# Design review: a minibinder against a Comamonadaceae EthD domain-containing protein

Target sequence: MKPNCVKRLGLVVKKASMSHEEFVQHWFHVHAELCKKLPNMRRYSVNLVDRERFPEFGYDGFSELWFDSEAALVASLASPEGKTLLADLPNFTERIYPILSHEYHQIWS

Starting binder sequence: QSKEAQAAFTAIQHFNFLNPEEREEVKRKLREKGHDIEFLLNEDGTVKSLDDVSDEEFDRLEESFPDIAEVLVEVFAKKDAEREAAQ

Folding the sequences together gives this model.
């Protein structure tokens, strides 16, 4: 069975010096605007995690970036837009854990 | 360390998604282009932590980055094609 797309998850831990509100403001209104400029990206979402309800997960949130192939993903993040995006990560994150996955749609709209 | 060098270093972390044979292919292709990336790698074959890379090593990375990016894209494209053929 062939996957419908390739997805990159970026699991993030908030920079310790920032409040939750500052973190969300930067992520949604600075970082996400940079991310929307990536070449080859088909879809993009940002997910907040309630650390109090899910403390063992260990991350404050995660991004999801959809691509047609692994090569398209790698080329996108290696582009000038990708480098600009990645250079912004230390401004609001303490740590990011990248995951590459292949997505198979079960129910999709 | 400049933000550009750190961004380049972050971008090459995708090397870690490759299996050992694919990593050897990247290293071979880069050596054909005149680059040796062993200085960026841990003993287990993965890319070093940002904290373990010297200023001189960051300079070498920045000089090599266009070729590293090209070879990574090429090897991932081959991996994509092999996966498609196996479907």
């Amino acid at each position: 069975m062939k996957p419908n797309c390739v997805k990159r998850l970026g699991l993030v831990v908030k920079k310790a010096s920032m409040s939750h509100e500052e973190f969300v403001q930067h992520w949604f209104h600075v970082h996400a605007e940079l991310c929307k400029k990536l070449p080859n990206m088909r879809r993009y979402s940002v997910n907040l995690v309630d650390r109090e309800r899910f403390p063992e997960f260990g991350y404050d949130g995660f991004s999801e970036l959809w691509f047609d192939s692994e090569a398209a993903l790698v080329a996108s993040l290696a582009s000038p837009e990708g480098k600009t995006l990645l250079a912004d990560l230390p401004n609001f994150t303490e740590r990011i854990y990248p995951i590459l996955s292949h997505e198979y749609h079960q129910i999709w709209s | 360390q400049s933000k550009e060098a750190q961004a380049a270093f972050t971008a090459i972390q995708h090397f870690n998604f490759l299996n050992p044979e694919e990593r050897e292919e990247v290293k071979r292709k880069l050596r054909e282009k005149g680059h040796d990336i062993e200085f960026l790698l841990n003993e287990d074959g993965t890319v070093k932590s940002l904290d373990d890379v010297s200023d001189e090593e960051f300079d070498r990375l920045e000089e090599s980055f266009p070729d590293i990016a090209e070879v990574l894209v090429e090897v991932f494209a081959k991996k994509d094609a092999e996966r498609e053929a196996a479907q």

The site on the EthD domain-containing protein comprised a helical surface beginning at Glu70, a strand carrying Pro98, Leu100 and His102, and the N-terminus. The 87-residue binder met it mainly through helices 1 and 3. All structures and binding effects here were predicted by a model, and none is an experimental finding. Each design was made from, and compared with, the best one so far, called the parent.

## p.Asp80Ile

Predicted binding was greatly reduced by p.Asp80Ile in helix 3. The aspartate had lain against target Ser69 and Glu70, hydrogen-bonding to the backbone of Glu70 and Ala71. The new design could not be placed reliably, perhaps because an isoleucine side chain cannot make those bonds.

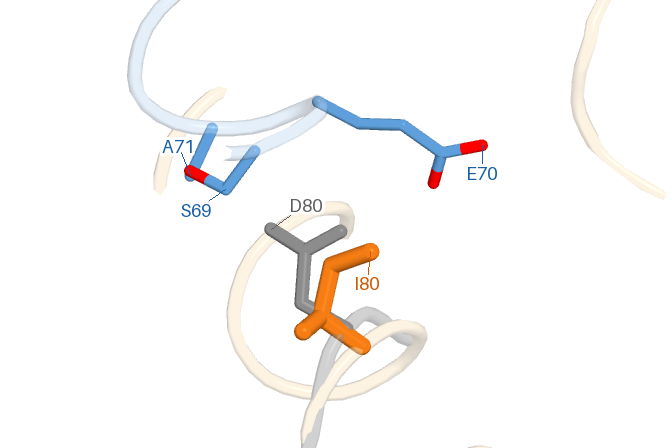
The p.Asp80Ile change, with the old side chain gray, the new one orange, and target Ser69, Glu70 and Ala71 blue. The close-ups each come from a single predicted structure, whose polar contacts are dashed; the description keeps to bonds found in a majority of the models.

## p.Ala69Ile and p.Val73Ala

Together, p.Ala69Ile and p.Val73Ala in helix 3 were inferior by the score. Binder position 69 went from grazing target Ala78 to packing against Leu77, Ala78 and Lys83, while position 73 kept target Val74 but lost Ala75. Other contacts came and went, with binder Phe65 leaving target Ala78, and neither change could be blamed alone.

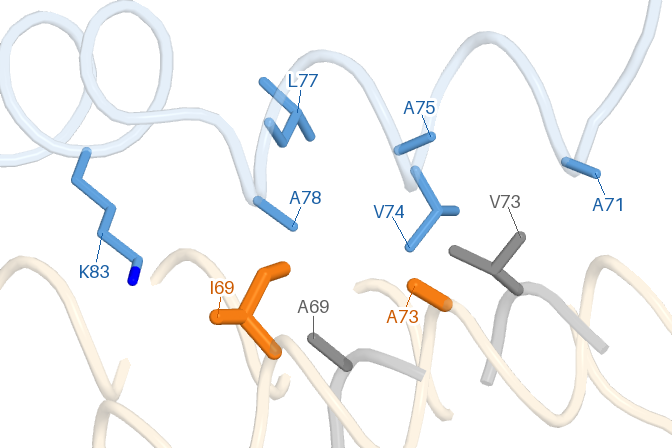
Changes p.Ala69Ile and p.Val73Ala beside target Val74, Ala75, Leu77, Ala78 and Lys83.

## p.Phe17Met and p.Ala77Ile

The design with p.Phe17Met in helix 1 and p.Ala77Ile in helix 3 was far inferior by the score. The phenylalanine had rested on target Pro98 and Leu100, and the alanine had just reached target Ala71. No dependable complex emerged; ring loss or crowding could have been responsible.

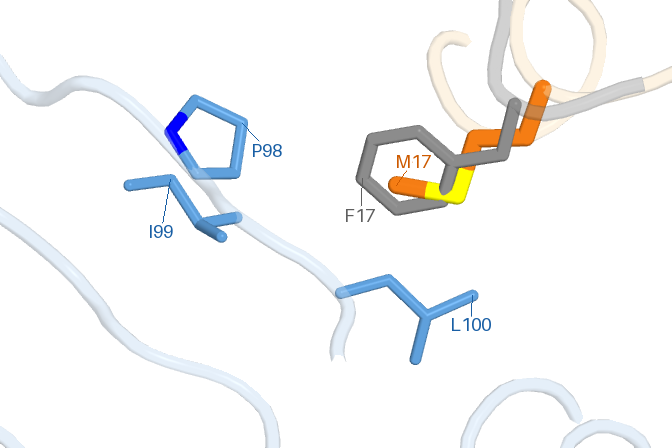
The p.Phe17Met change with target Pro98, Ile99 and Leu100.

## p.Val73Tyr and p.Arg83Asn

Combining p.Val73Tyr and p.Arg83Asn in helix 3 reduced predicted binding. Tyrosine kept target Ala75 but exchanged Val74 for Ala71. The shorter, neutral asparagine gave up arginine's salt bridge to target Glu70 and hydrogen bond to His102, a plausible cost that was not tested separately.

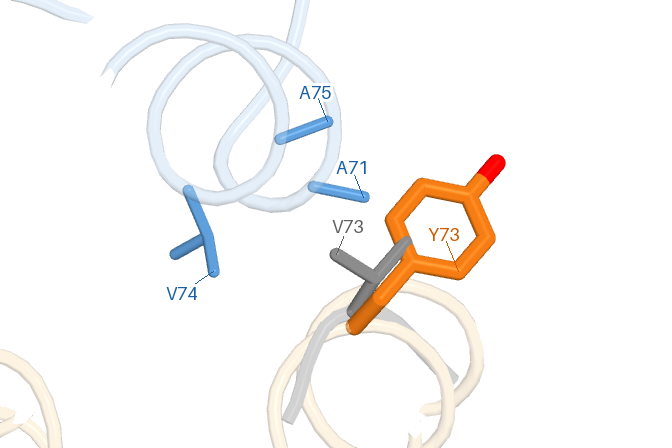
The p.Val73Tyr change with target Ala71, Val74 and Ala75.

## p.Val73Ile and p.Phe76Gln

With p.Val73Ile and p.Phe76Gln in helix 3, predicted binding was sharply reduced. The valine had covered target Val74 and Ala75, and the phenylalanine target Glu70, Ala71 and Val74. The binder's placement became uncertain, leaving no contacts to distinguish added bulk at one position from added polarity at the other.

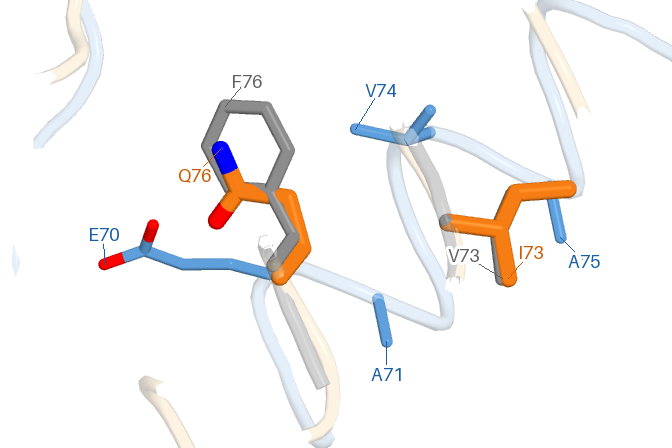
Changes p.Val73Ile and p.Phe76Gln beside target Glu70, Ala71, Val74 and Ala75.

## p.Phe17Ala and p.Glu84Asp

Pairing p.Phe17Ala in helix 1 with p.Glu84Asp in helix 3 proved far inferior by the score. It removed the ring from target Pro98 and Leu100 and shortened the side chain that had formed a salt bridge with target Lys2. Either might explain why the model found no convincing arrangement.

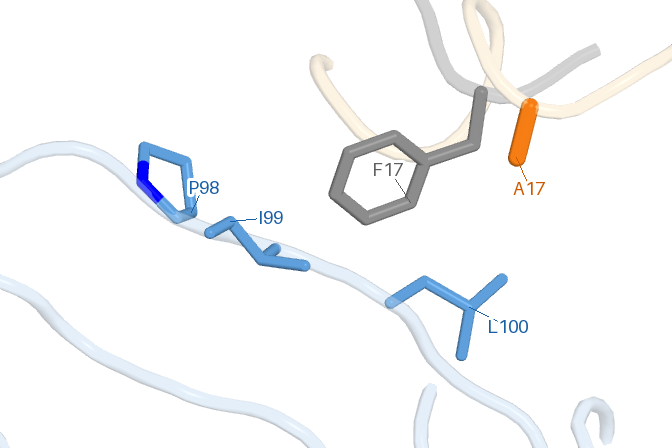
The p.Phe17Ala change with target Pro98, Ile99 and Leu100.

## p.Phe65Leu

On its own, p.Phe65Leu in helix 3 greatly reduced predicted binding. The ring had packed against target Ala78 and Lys83, and leucine yielded no reliable complex. Hydrophobicity alone appeared insufficient without phenylalanine's reach or flat face.

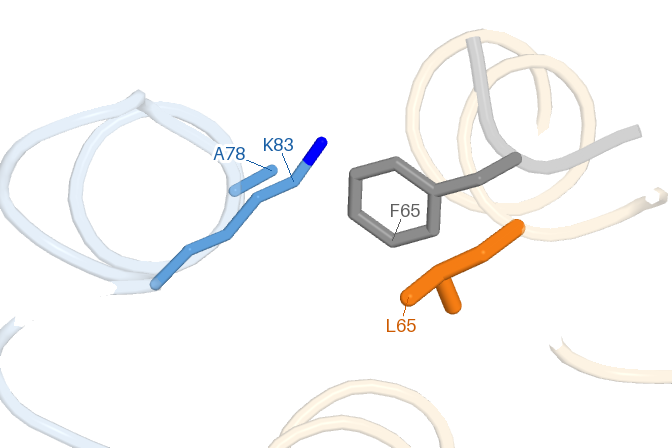
The p.Phe65Leu change with target Ala78 and Lys83.

## p.Phe76Leu and p.Arg83Ser

The helix 3 pair p.Phe76Leu and p.Arg83Ser was far inferior by the score. It took away both the ring over target Glu70, Ala71 and Val74 and the arginine linking target Glu70 and His102. The resulting geometry was uncertain, and the two effects could not be separated.

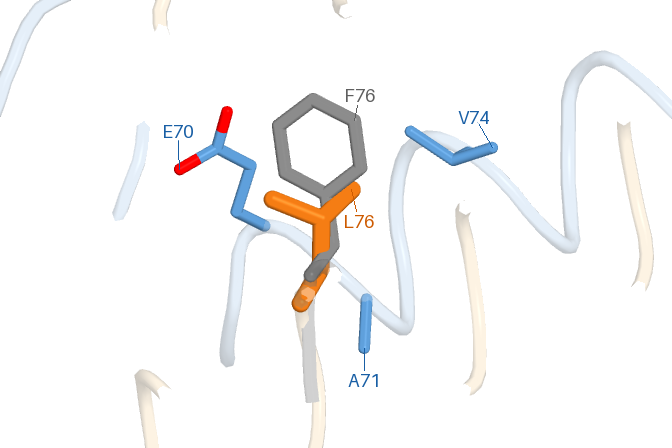
The p.Phe76Leu change with target Glu70, Ala71 and Val74.

## p.Phe76Ala

Predicted binding was improved by p.Phe76Ala in helix 3, and this design became the parent. Alanine retained target Glu70 and Ala71 but released Val74. Binder His14 gained packing and a hydrogen bond with target Glu70 while leaving Leu77. Binder Phe17 reached target Ile99, and binder Lys79 lost target Glu70. Removing the ring may have given the histidine room to approach the glutamate.

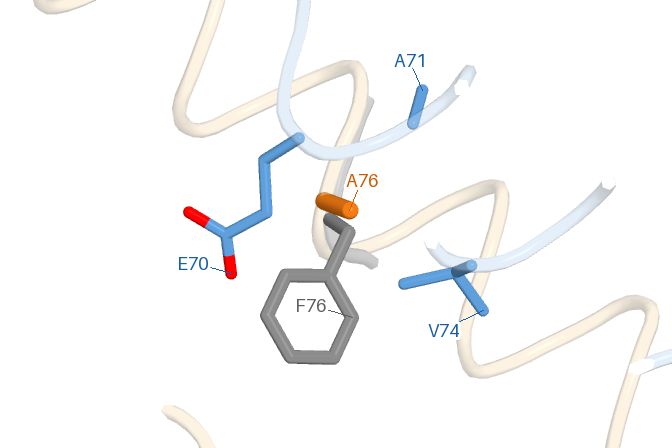
The p.Phe76Ala change with target Glu70, Ala71 and Val74.

## p.Leu72Met

The p.Leu72Met design, changed in helix 3, was inferior to the new parent by the score. Both side chains only brushed target Val74, so the contacts did not explain the difference.

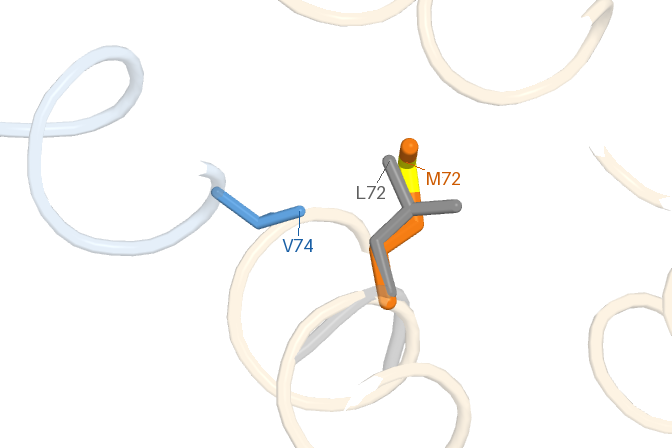
The p.Leu72Met change with target Val74.

## p.Ala76Glu

Introducing p.Ala76Glu in helix 3 strongly reduced predicted binding. Alanine had fitted against target Glu70 and Ala71, whereas glutamate left the binder without a well-defined position. A negative charge so near target Glu70 was probably repelled.

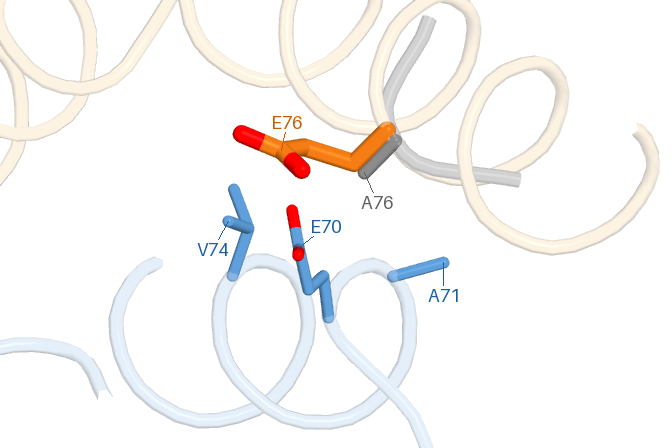
The p.Ala76Glu change with target Glu70, Ala71 and Val74.

## p.Lys3Thr

Predicted binding was essentially unchanged by p.Lys3Thr in helix 1, and the parent was kept. Lysine's hydrogen bond to target Asn91 gave way to threonine packing against target Ala87, suggesting an even trade or a position of little weight.

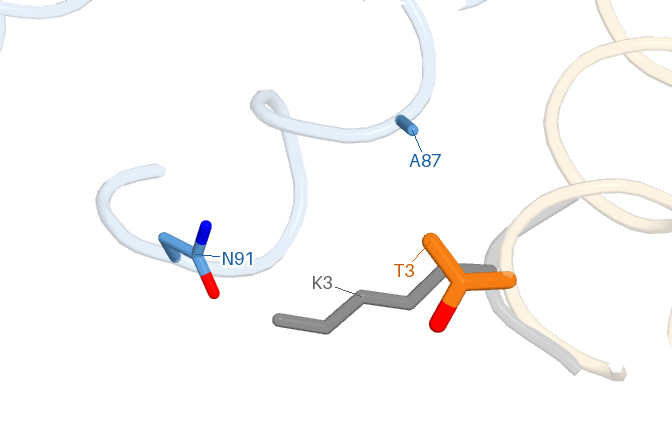
The p.Lys3Thr change with target Ala87 and Asn91.

## p.Phe65Ile

By the score, p.Phe65Ile in helix 3 was inferior. Isoleucine lost the ring's contact with target Ala78 and scarcely reached Lys83. As with leucine, a smaller aliphatic side chain seemed unable to span this patch.

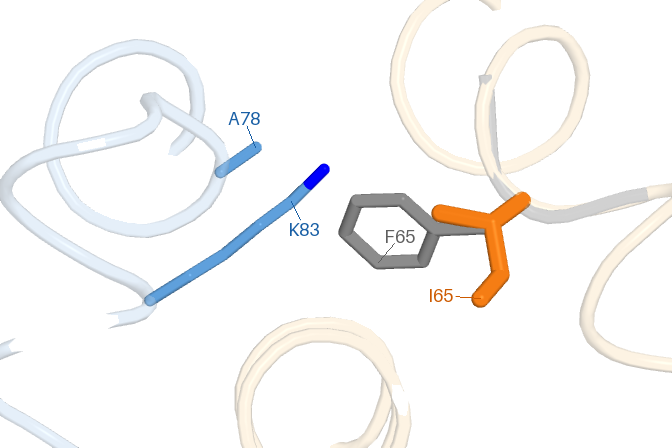
The p.Phe65Ile change with target Ala78 and Lys83.

## p.Asp80Ser

The helix 3 change p.Asp80Ser was far inferior by the score and gave no trustworthy complex. Aspartate's hydrogen bonds went to the backbone of target Glu70 and Ala71, at the start of a helix, where exposed amides suit a carboxylate. Neither serine nor isoleucine substituted for it, suggesting that this capping outweighed repulsion from the nearby target Glu70 side chain.

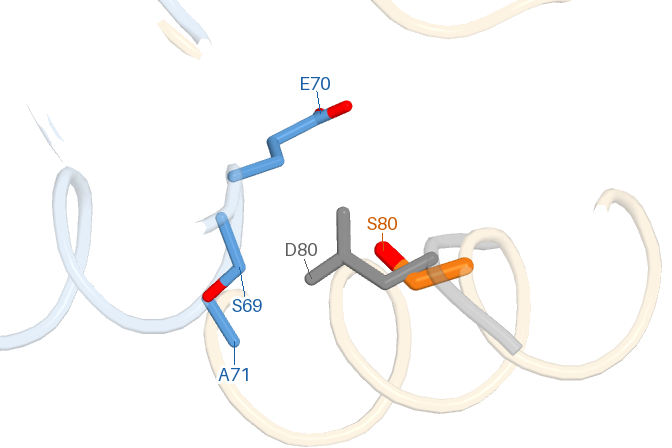
The p.Asp80Ser change with target Ser69, Glu70 and Ala71.

## p.Ala7Leu and p.His14Tyr

Together, p.Ala7Leu and p.His14Tyr in helix 1 were superior by the score, and both were carried forward. Binder position 7 moved from target Lys83, Leu86 and Ala87 to Pro90, while tyrosine preserved histidine's hydrogen bond to target Glu70 and its packing against Glu70 and Val74.

Binder Lys3, Glu4 and Ala8 gained target Pro90, Ala87 and Lys83, respectively, although the bond to target Asn91 and the contact with Ile99 disappeared. Leucine against the nonpolar proline ring may have seated the helix better, but neither change was tried alone.

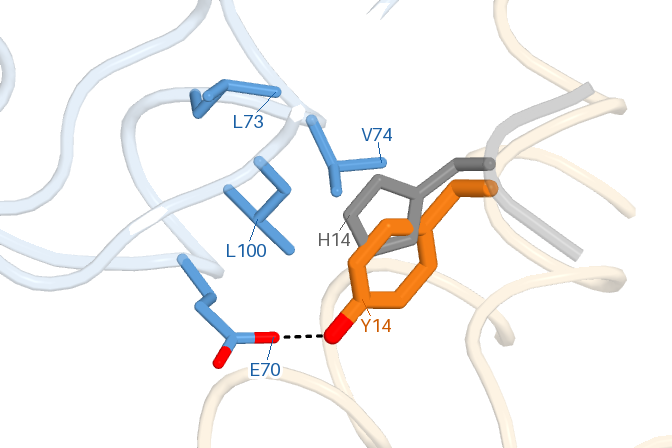
The p.His14Tyr change with target Glu70, Leu73, Val74 and Leu100.

## p.Gln6Tyr

Predicted binding was greatly reduced by p.Gln6Tyr in helix 1. Glutamine had made no consistent contact, and tyrosine reached target Leu86 and Pro90. However, the binder shifted: its Lys3 and Leu7 left target Pro90, and its Glu4 left target Ala87. The ring apparently displaced more useful packing than it supplied.

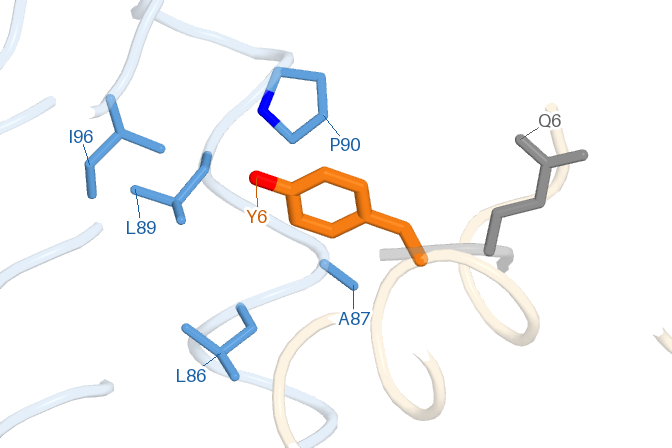
The p.Gln6Tyr change with target Leu86, Ala87 and Pro90.

## p.Gln6Tyr and p.Ala11Val

Combining p.Gln6Tyr with p.Ala11Val in helix 1 was far inferior by the score. Tyrosine only skimmed target Leu86, and valine lost alanine's contacts with target Leu77 and Ala78. Binder Lys3, Glu4 and Leu7 again lost their partners, consistent with extra bulk unseating the helix.

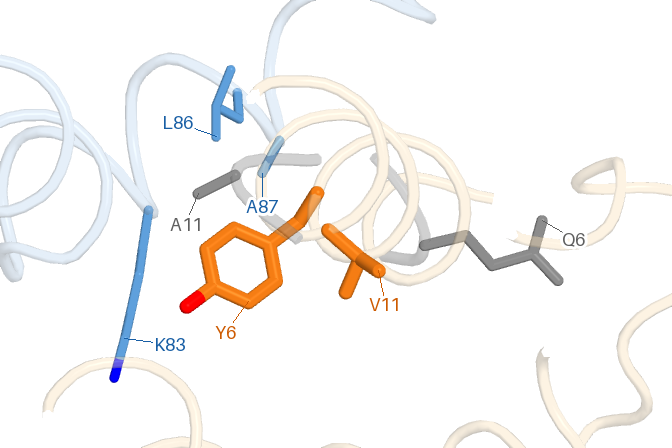
Changes p.Gln6Tyr and p.Ala11Val near target Lys83, Leu86 and Ala87, with the parent overlaid on the new pose.

## p.Glu4Phe and p.Phe9Ser

With p.Glu4Phe and p.Phe9Ser in helix 1, predicted binding was much reduced. Binder position 4 lost target Ala87 without finding another steady partner, and position 9 traded packing against target Lys83 for marginal contact with Leu86 and Leu89. Binder Leu7 and Ala8 also left target Pro90 and Lys83, so one or both changes probably loosened this end of the helix.

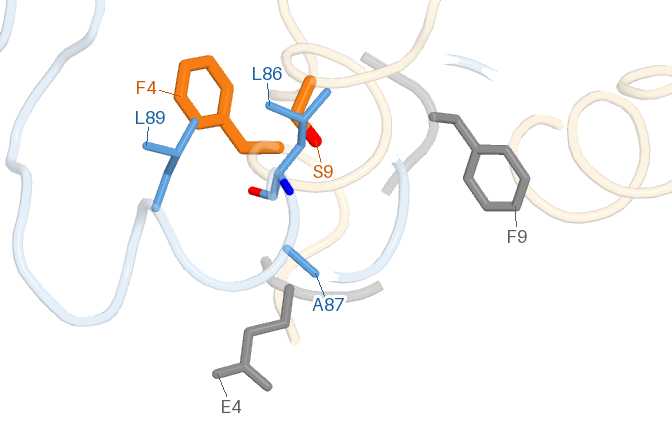
Changes p.Glu4Phe and p.Phe9Ser near target Leu86, Ala87 and Leu89, with the parent overlaid on the new pose.

## The design with p.Ala7Leu, p.His14Tyr and p.Phe76Ala

The best design carried these three changes. It was far superior to the starting binder by the score, and its interface was confidently predicted.

Final binder sequence: QSKEAQLAFTAIQYFNFLNPEEREEVKRKLREKGHDIEFLLNEDGTVKSLDDVSDEEFDRLEESFPDIAEVLVEVAAKKDAEREAAQ

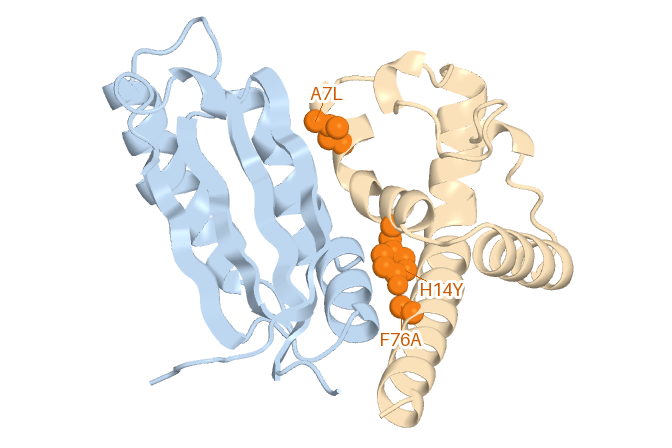
The whole final complex, with the target pale blue, the binder pale orange and the changed side chains as orange spheres.

## What the predictions favored

On binder helix 3, the predictions favored aromatic Phe65 against target Ala78 and Lys83, small Ala76 beside target Glu70, and the Asp80 carboxylate on the backbone of target Glu70 and Ala71. Single changes supported each choice. Binder Val73, over target Val74 and Ala75, and binder Arg83, linking target Glu70 and His102, also appeared worth keeping, though they were changed only in pairs.

On helix 1, the favored combination put hydrophobic Leu7 against target Pro90, small Ala11 against target Leu77 and Ala78, hydrogen-bonding Tyr14 at target Glu70, and aromatic Phe17 on target Leu100. That evidence also came from paired changes.

The predictions argued against glutamate at binder position 76, methionine at 72, smaller aliphatic residues at 65 and removal of the carboxylate at 80. They also disfavored tyrosine at binder position 6 and other changes that cost helix 1 its packing against target Ala87 and Pro90.